Designing a Minibinder for a Bacterial mRNA Interferase

This site on a bacterial mRNA interferase posed a problem of mixed chemistry. Nonpolar tryptophan, proline and methionine side chains lay among lysines and arginines, so a binder had to cover greasy surface while leaving positive charges either solvated or paired.

Target sequence: MVIRSGSIYWVDFSPGKGSEPMGKRPGLVIQNDALNDSNINTVIMLAITSTLKFGELPGNIVLQKGEANMPRRCVINVSQIKSVDKKSIKENIGALSEKRMAEVYQGLRLVMNIPLIA

Starting binder, 91 residues: MNYLKFLFRKKIGDKIIFKVIKEYNGEEYLVIFEIDKDGEVNIEIYSENGEYIFEEDVEFSDLENDDEIEDFFSWIAEDILEFIIEEREKQ

In silico complex, binder last:
């Protein structure tokens, strides 16, 4: 399976610890594809939550029903940055458009306090 | 020690009902998903003592695969319970 920045996967955040098979949740890959194609064992991801109240937080992105093959409205939580072992990444769900990924990058800049440098 | 157990799936007329037991922080919760023919999903959560805790109506895209339904419902149940419990801890 090829891991791509901007794609959403099922991710087992609690492998082998009494969460099988119910430990899976969607995660958005934000790691650069040069690293994804390398021998690095980890992937940087954002958690996705179905709790829509998190969409009210600055920087978070609300996905619409059907967007990126997500079956309901949900929120990309830019504050929930995870480093995940590649082995814990399961089936691909879908992918964000470039426009939506640009919104994700802006949200990350806000929450990580990354300055704009001209 | 968090886990999720699917109790059963039952079709009643044009509706499908899933009942799920979710243990979270030593307590068991009953989560009920009711799917109608139009893709509307009602979600109800009860405590182990039978107390009504939460309800939500949400539109879903058509899910044709039972394994997809179980995966998404497991994720959603866990998200709701995490949120409810975290809100209590802030009180």
């Amino acid at each position: 399976m090829v891991i791509r920045s901007g794609s959403i996967y099922w991710v087992d955040f609690s492998p082998g610890k009494g969460s099988e098979p119910m430990g899976k949740r969607p995660g958005l890959v934000i790691q650069n594809d040069a690293l994804n194609d390398s021998n690095i064992n980890t992937v940087i991801m954002l958690a996705i939550t179905s709790t829509l109240k998190f969409g009210e937080l600055p920087g978070n992105i609300v996905l619409q029903k059907g967007e990126a093959n997500m079956p309901r409205r949900c929120v990309i939580n830019v504050s929930q940055i995870k480093s995940v072992d590649k082995k814990s990444i399961k089936e691909n769900i879908g992918a964000l458009s470039e426009k939506r990924m640009a919104e994700v990058y802006q949200g990350l800049r806000l929450v990580m306090n990354i300055p704009l440098i001209a | 020690m968090n886990y999720l157990k699917f109790l059963f799936r039952k079709k009643i007329g044009d509706k499908i009902i899933f009942k799920v037991i979710k243990e979270y922080n030593g307590e068991e919760y009953l989560v009920i998903f009711e799917i109608d023919k139009d893709g509307e999903v009602n979600i109800e959560i009860y405590s182990e003592n039978g107390e009504y805790i939460f309800e939500e109506d949400v539109e879903f895209s058509d899910l044709e695969n039972d394994d997809e339904i179980e995966d998404f419902f497991s994720w959603i149940a866990e998200d709701i319970l995490e949120f409810i419990i975290e809100e209590r801890e802030k009180q």

All structures and binding effects here, however believable, were computed rather than measured. Changes always refer to the binder, and target residues are labeled as such.

Candidate 1 made Glu56→Asp + Ser61→Leu in the starting design. Glu56 had formed a salt bridge with target Arg72, and Ser61 a backbone hydrogen bond with target Pro71. Predicted binding was far weaker. No reliable pose emerged, leaving the cause uncertain, although the shorter aspartate may have fallen short of the arginine.

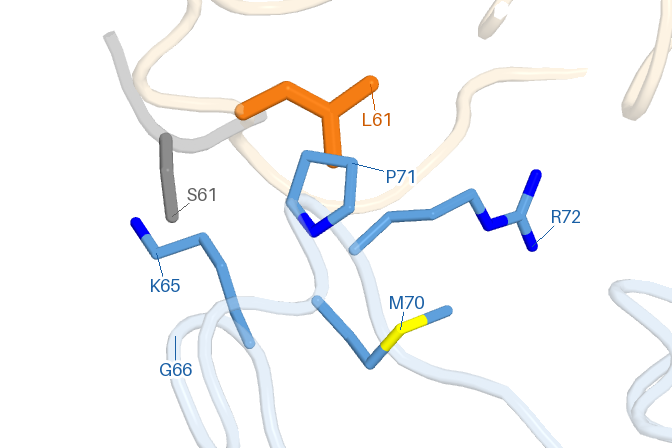
Ser61→Leu, overlaid on the earlier pose near target Lys65, Pro71 and Arg72, with the old side chain gray, the new one orange and target residues blue. Throughout, dashed lines are the polar contacts of just the one model drawn; the description keeps to bonds found in a majority of the models.

Candidate 2 tried Asn2→Asp + Leu63→Phe + Phe83→Leu. Asn2 had grazed target Ser19, Leu63 had rested on target Pro71, and Phe83 had covered target Thr51, Lys53 and Phe54. Predicted binding hardly moved, and the start was retained. Phe63 kept the proline contact, while Asp2 reached target Pro21, perhaps offsetting the looser fit of Leu83.

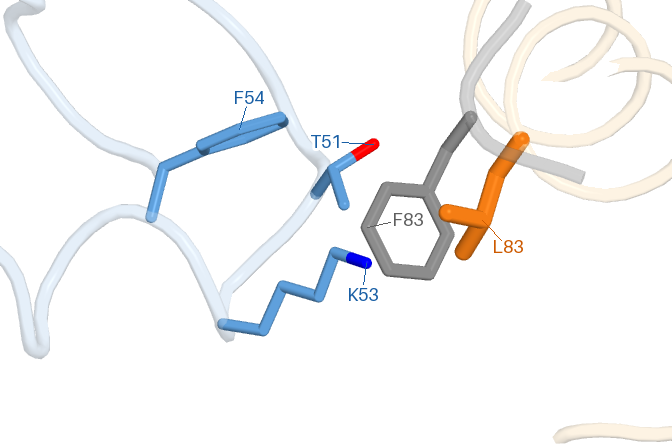
Phe83→Leu beside target Thr51, Lys53 and Phe54.

Candidate 3 combined Ile43→Val + Phe60→Leu + Asp71→Trp + Phe83→Tyr. Ile43 had brushed target Arg72, Phe60 had lain against target Pro71 and Arg72, and Asp71 had touched target Trp10 while pairing with target Lys24. By the model, it was much less likely to bind. It could not be placed with confidence, so crowding by Trp71 was only one possibility.

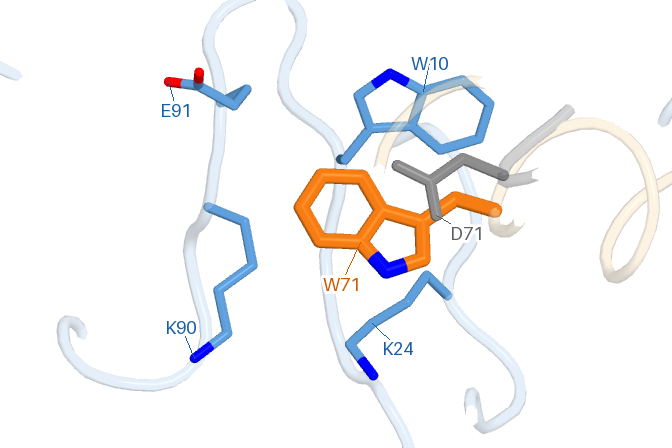
Asp71→Trp near target Trp10, Lys24, Lys90 and Glu91.

Candidate 4 carried Leu4→Val + Val58→Asn + Phe60→Gln + Trp75→Met. Leu4 had contacted target Met22, and Val58 target Arg72. Trp75 had nestled among target Trp10, Arg25, Pro26, Met70 and their neighbors, hydrogen-bonding to the backbone of target Ile48. This was a far poorer predicted binder, without a dependable pose. Methionine lacks tryptophan's broad ring and NH donor, a plausible cause that was not isolated.

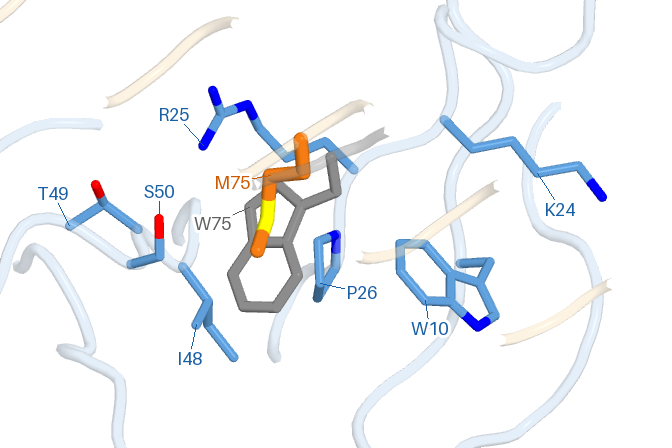
Trp75→Met among target Trp10, Arg25, Pro26 and Ile48.

Candidate 5 introduced Phe60→Ile + Ser74→Glu + Ile80→Ala + Phe83→Leu. On the binder's helix, Ser74 had skimmed target Met22, and Ile80 had made no lasting contact. It was about level with the start by the score and was not kept. Ile60 touched only lightly, but Phe72 gained target Arg72 and Trp75 gained target Pro71, possibly compensating.

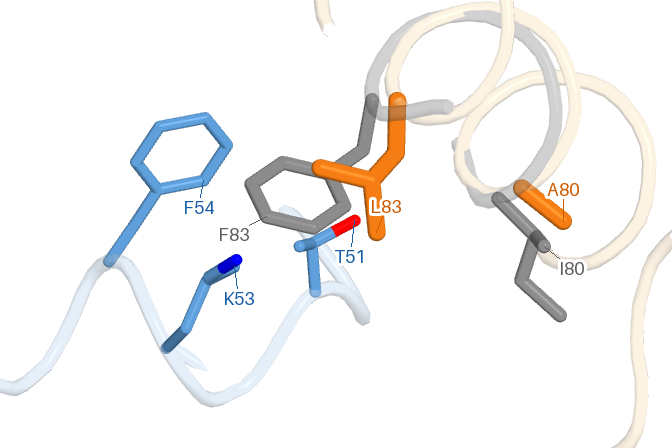
Phe83→Leu + Ile80→Ala with target Thr51, Lys53 and Phe54.

Candidate 6 used Leu4→Ile + Phe60→Ile + Ser74→Ala, replacing two neighbors of target Met22 and the ring against target Pro71. Predicted binding was weaker. Neither Ile4 nor Ala74 met that methionine, and Ile60 sat loosely, suggesting that less nonpolar surface was buried.

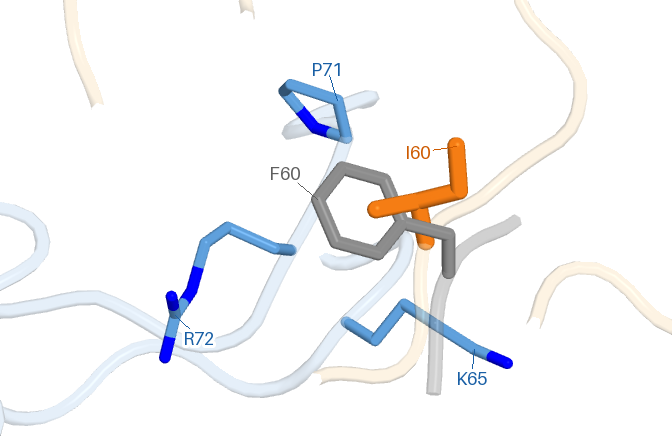
Phe60→Ile near target Lys65, Pro71 and Arg72.

Candidate 7 brought Asn2→Leu + Glu59→Lys + Phe60→Tyr + Glu78→Tyr. Glu59 had paired with target Lys65, while Glu78 had grazed target Met22 and Arg25. It was inferior by the score. Tyr78 leaned on target Arg25, but the binder shifted and Ser61 lost its backbone bond. Facing one lysine with another probably contributed.

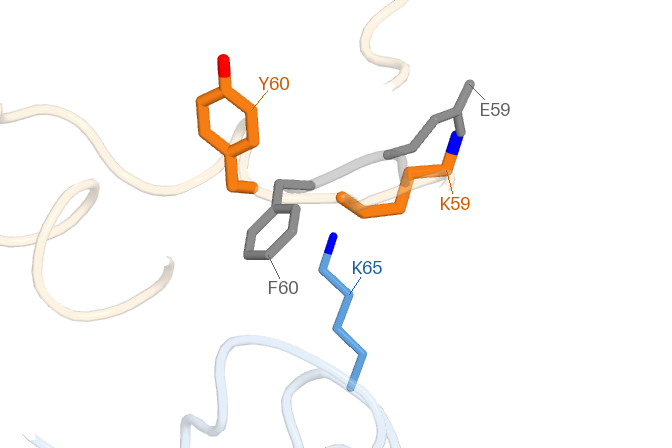
Glu59→Lys + Phe60→Tyr near target Lys65, with the old binder overlaid on the new pose.

Candidate 8 made Asn2→Ser + Leu63→Glu + Ile76→Ala + Glu78→Lys. Leu63 and Ile76 had pressed against target Pro71 and Arg72, respectively. Predicted binding was much weaker, and the pose was unresolved. Alanine may have left a gap, and Lys78 may have repelled target Arg25.

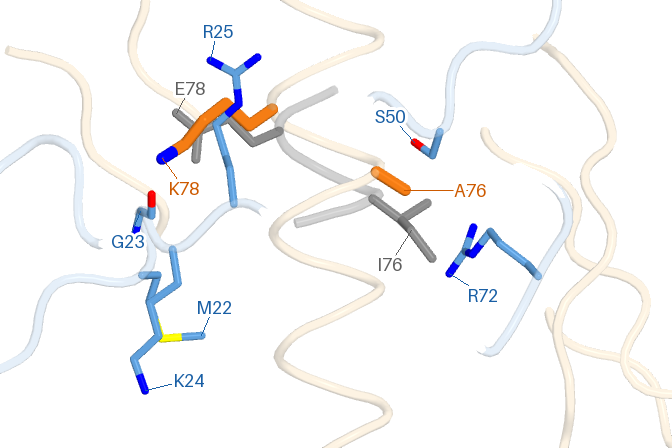
Glu78→Lys + Ile76→Ala with target Met22, Arg25, Ser50 and Arg72.

Candidate 9 tried Tyr3→Arg + Ile43→Thr + Glu78→Leu + Phe83→Tyr. Of the old residues, only Phe83, on the patch around target Thr51, had made substantial contact. The model judged it far less likely to bind and gave no trustworthy pose. The contacts did not explain this.

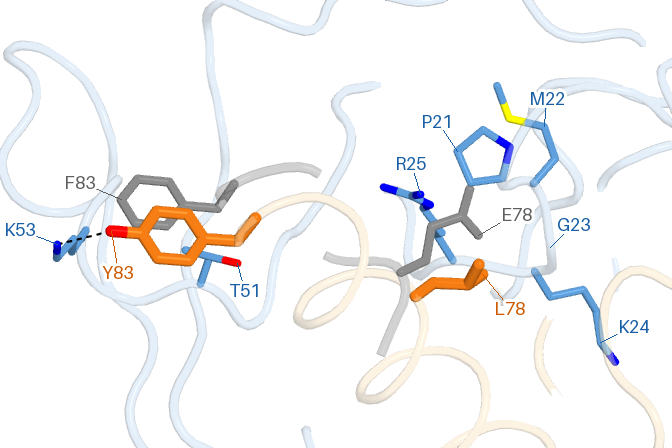
Phe83→Tyr + Glu78→Leu with target Met22, Arg25, Thr51 and Lys53.

Candidate 10 paired Asp71→Met + Phe83→Tyr, replacing the acid bridged to target Lys24 and the ring beside target Thr51. Predicted binding was stronger, making this the best design so far. Met71 lay against target Trp10 and Lys24, and Tyr83 against target Thr51 and Lys53. A flexible nonpolar chain may have suited the target tryptophan better than a charge, though neither change was tested alone.

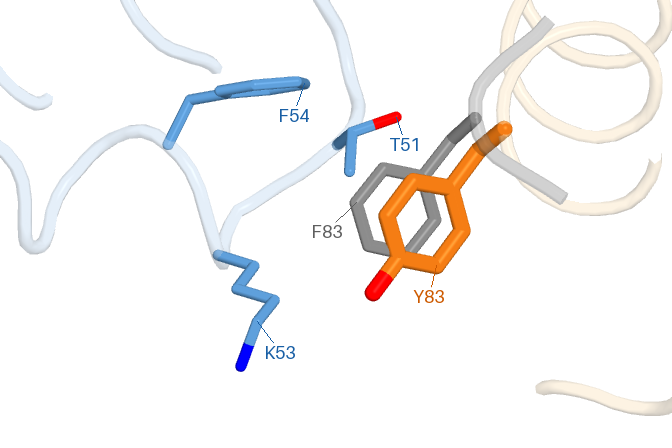
Phe83→Tyr beside target Thr51, Lys53 and Phe54.

Candidate 11 added Phe60→Met + Ser61→Glu + Glu78→Asp + Glu82→Leu to that design. Phe60 and Ser61 had contacted target Pro71, and Glu82 had bridged to target Arg25. It was a poorer predicted binder. Glu61 preserved the backbone bond, but Met60 missed target Arg72 and Leu82 made no stable contact. The lost salt bridge was a likely cost.

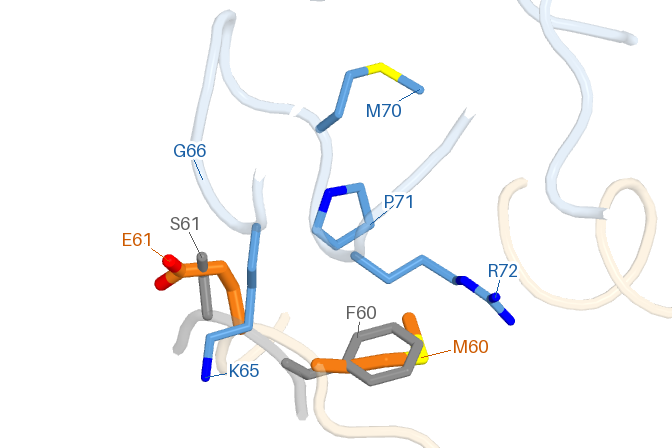
Ser61→Glu + Phe60→Met near target Lys65, Gly66, Pro71 and Arg72.

Candidate 12 carried Met1→Ser + Phe72→Trp + Ser74→Ala. Of these, only Phe72 had consistently touched the target, at Trp10, Met70 and Pro71. Superior by the score, it became the best design so far. Trp72 kept those partners and reached target Ile93, while Ala74 met target Met22. The larger ring plausibly filled this nonpolar patch more completely.

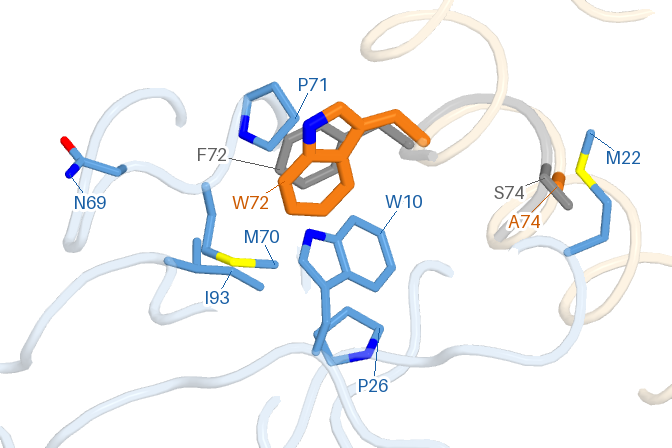
Phe72→Trp + Ser74→Ala with target Trp10, Met22, Met70, Pro71 and Ile93.

Candidate 13 applied Glu59→Gly + Ile76→Leu to that design, altering contacts with target Lys65 and Arg72, respectively. Predicted binding was far weaker. Both replacements made only glancing contact, and the salt bridges from binder positions 56 and 59 disappeared. Glycine may also have loosened the strand, and leucine's different branching may have fitted poorly.

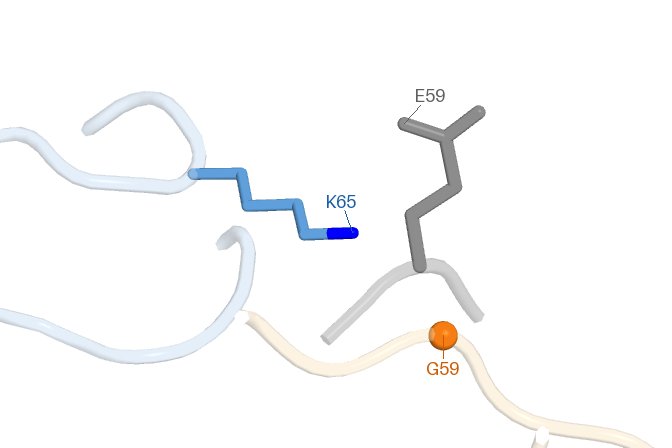
Glu59→Gly beside target Lys65.

Candidate 14 combined Phe60→Ile + Ile69→Leu + Glu70→Lys + Ile76→Glu. Phe60 and Ile76 had both rested on target Arg72, whereas the other two had touched little or nothing. It was greatly inferior by the score, even though Glu76 formed a salt bridge with that arginine. Stripping water from a carboxylate may have cost more than the pairing returned.

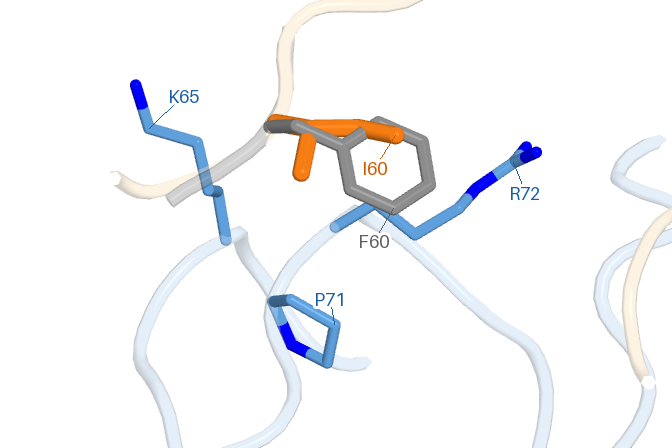
Phe60→Ile with target Lys65, Pro71 and Arg72.

Candidate 15 introduced Val58→Ile + Ser61→Glu + Trp72→Phe + Glu82→Asp. The old residues' target partners had included Arg72, Pro71, Ile93 and Arg25, respectively. Binding was less likely, by the model. Phe72 no longer reached target Ile93, and binder positions 56, 59 and 82 lost their salt bridges, any of which could have mattered.

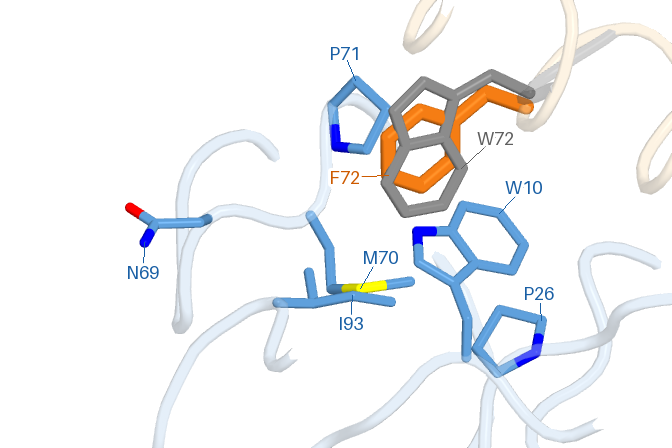
Trp72→Phe among target Trp10, Met70, Pro71 and Ile93.

Candidate 16 made Phe60→Ile + Trp72→Phe + Glu82→Asp, shrinking two residues on target Pro71 and one paired with target Arg25. The result was a much poorer predicted binder. Asp82 held its salt bridge this time, but Phe72 lacked contact with target Met70 and Ile93, and Ile60 with target Arg72. Reduced packing seemed the likelier cause.

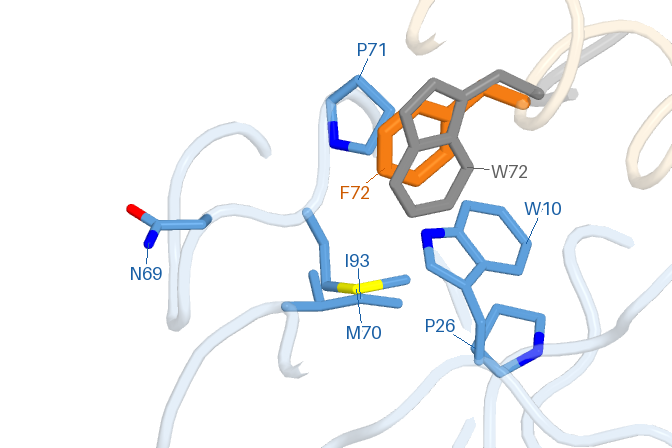
Trp72→Phe near target Trp10, Pro26, Met70 and Ile93.

Candidate 17 tried Ser61→Leu + Trp72→Met + Tyr83→Asn. Ser61 had bonded to target Pro71, Trp72 had spanned the nonpolar patch, and Tyr83 had covered target Thr51 and Phe54. Predicted binding was much weaker. Leu61 retained the backbone bond and Asn83 hydrogen-bonded to target Lys53, but Met72 kept only target Pro71. The new polar contact apparently could not replace two aromatic surfaces.

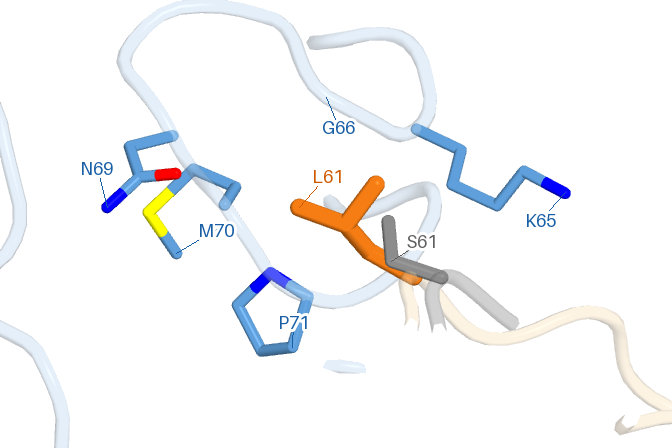
Ser61→Leu beside target Lys65, Gly66 and Pro71.

Candidate 18 used Tyr3→Ile + Glu44→Arg + Ile45→Val + Phe60→Ile. Only Phe60 had steadily engaged the target, at Pro71 and Arg72. It was a better predicted binder and was kept. Ile60 retained the proline contact, while the unchanged Arg9 and Phe18 settled onto target Met22. The benefit may have been indirect, since Phe60→Ile had also appeared in level and poorer candidates.

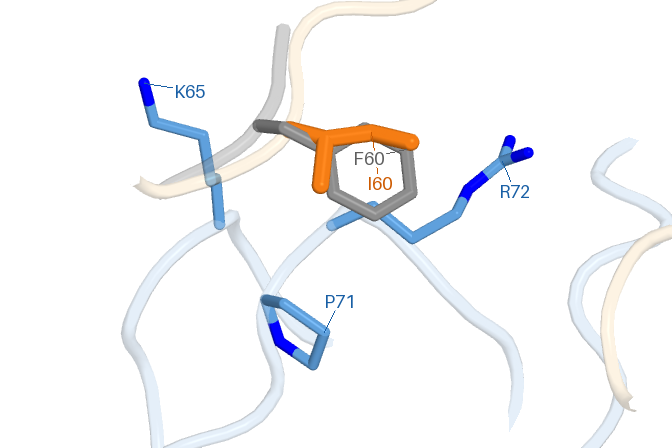
Phe60→Ile alongside target Lys65, Pro71 and Arg72.

Candidate 18 was the best overall, with a confidently modelled interface and far stronger predicted binding than the start. It carried Tyr3→Ile + Glu44→Arg + Ile45→Val + Phe60→Ile on top of Asp71→Met + Phe83→Tyr and Met1→Ser + Phe72→Trp + Ser74→Ala.

Final sequence: SNILKFLFRKKIGDKIIFKVIKEYNGEEYLVIFEIDKDGEVNIRVYSENGEYIFEEDVEISDLENDDEIEMWFAWIAEDILEYIIEEREKQ

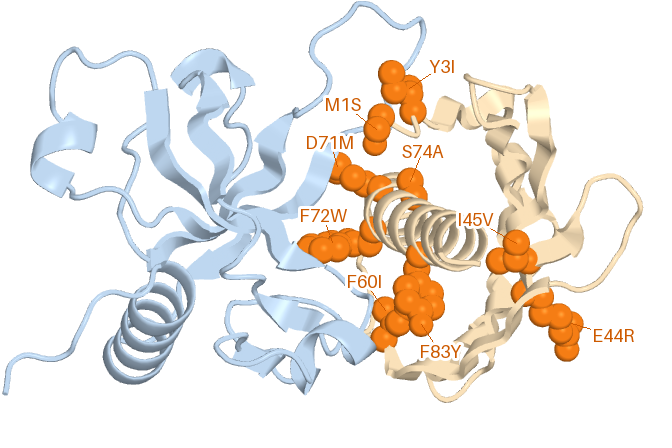
The final complex, with the target pale blue, the binder pale orange and side chains that differ from the start as orange spheres.

The predictions favored a binder helix bearing two tryptophans: Trp75, hydrogen-bonded to the backbone of target Ile48, and Trp72, spanning target Trp10, Pro71 and Ile93. Around them they favored flexible, nonpolar Met71, branched Ile76 against target Arg72, and an aromatic ring at position 83 beside target Thr51. Binder Phe6, Arg9, Phe18 and Ala74 covered target Met22.

Acids completed the favored interface. Glu56 paired with target Arg72, Glu59 with target Lys65, and Glu78, Asp79 and Glu82 with target Arg25. Asp79, which was never varied, also hydrogen-bonded to target Thr49 and Ser50. Position 60 accepted phenylalanine or isoleucine, next to the backbone bond from Ser61 to target Pro71. Although changes always came in groups, the predictions argued against shrinking either tryptophan, shortening or removing those glutamates, enlarging Ser61, or replacing Ile76, even with an acid that gained a salt bridge.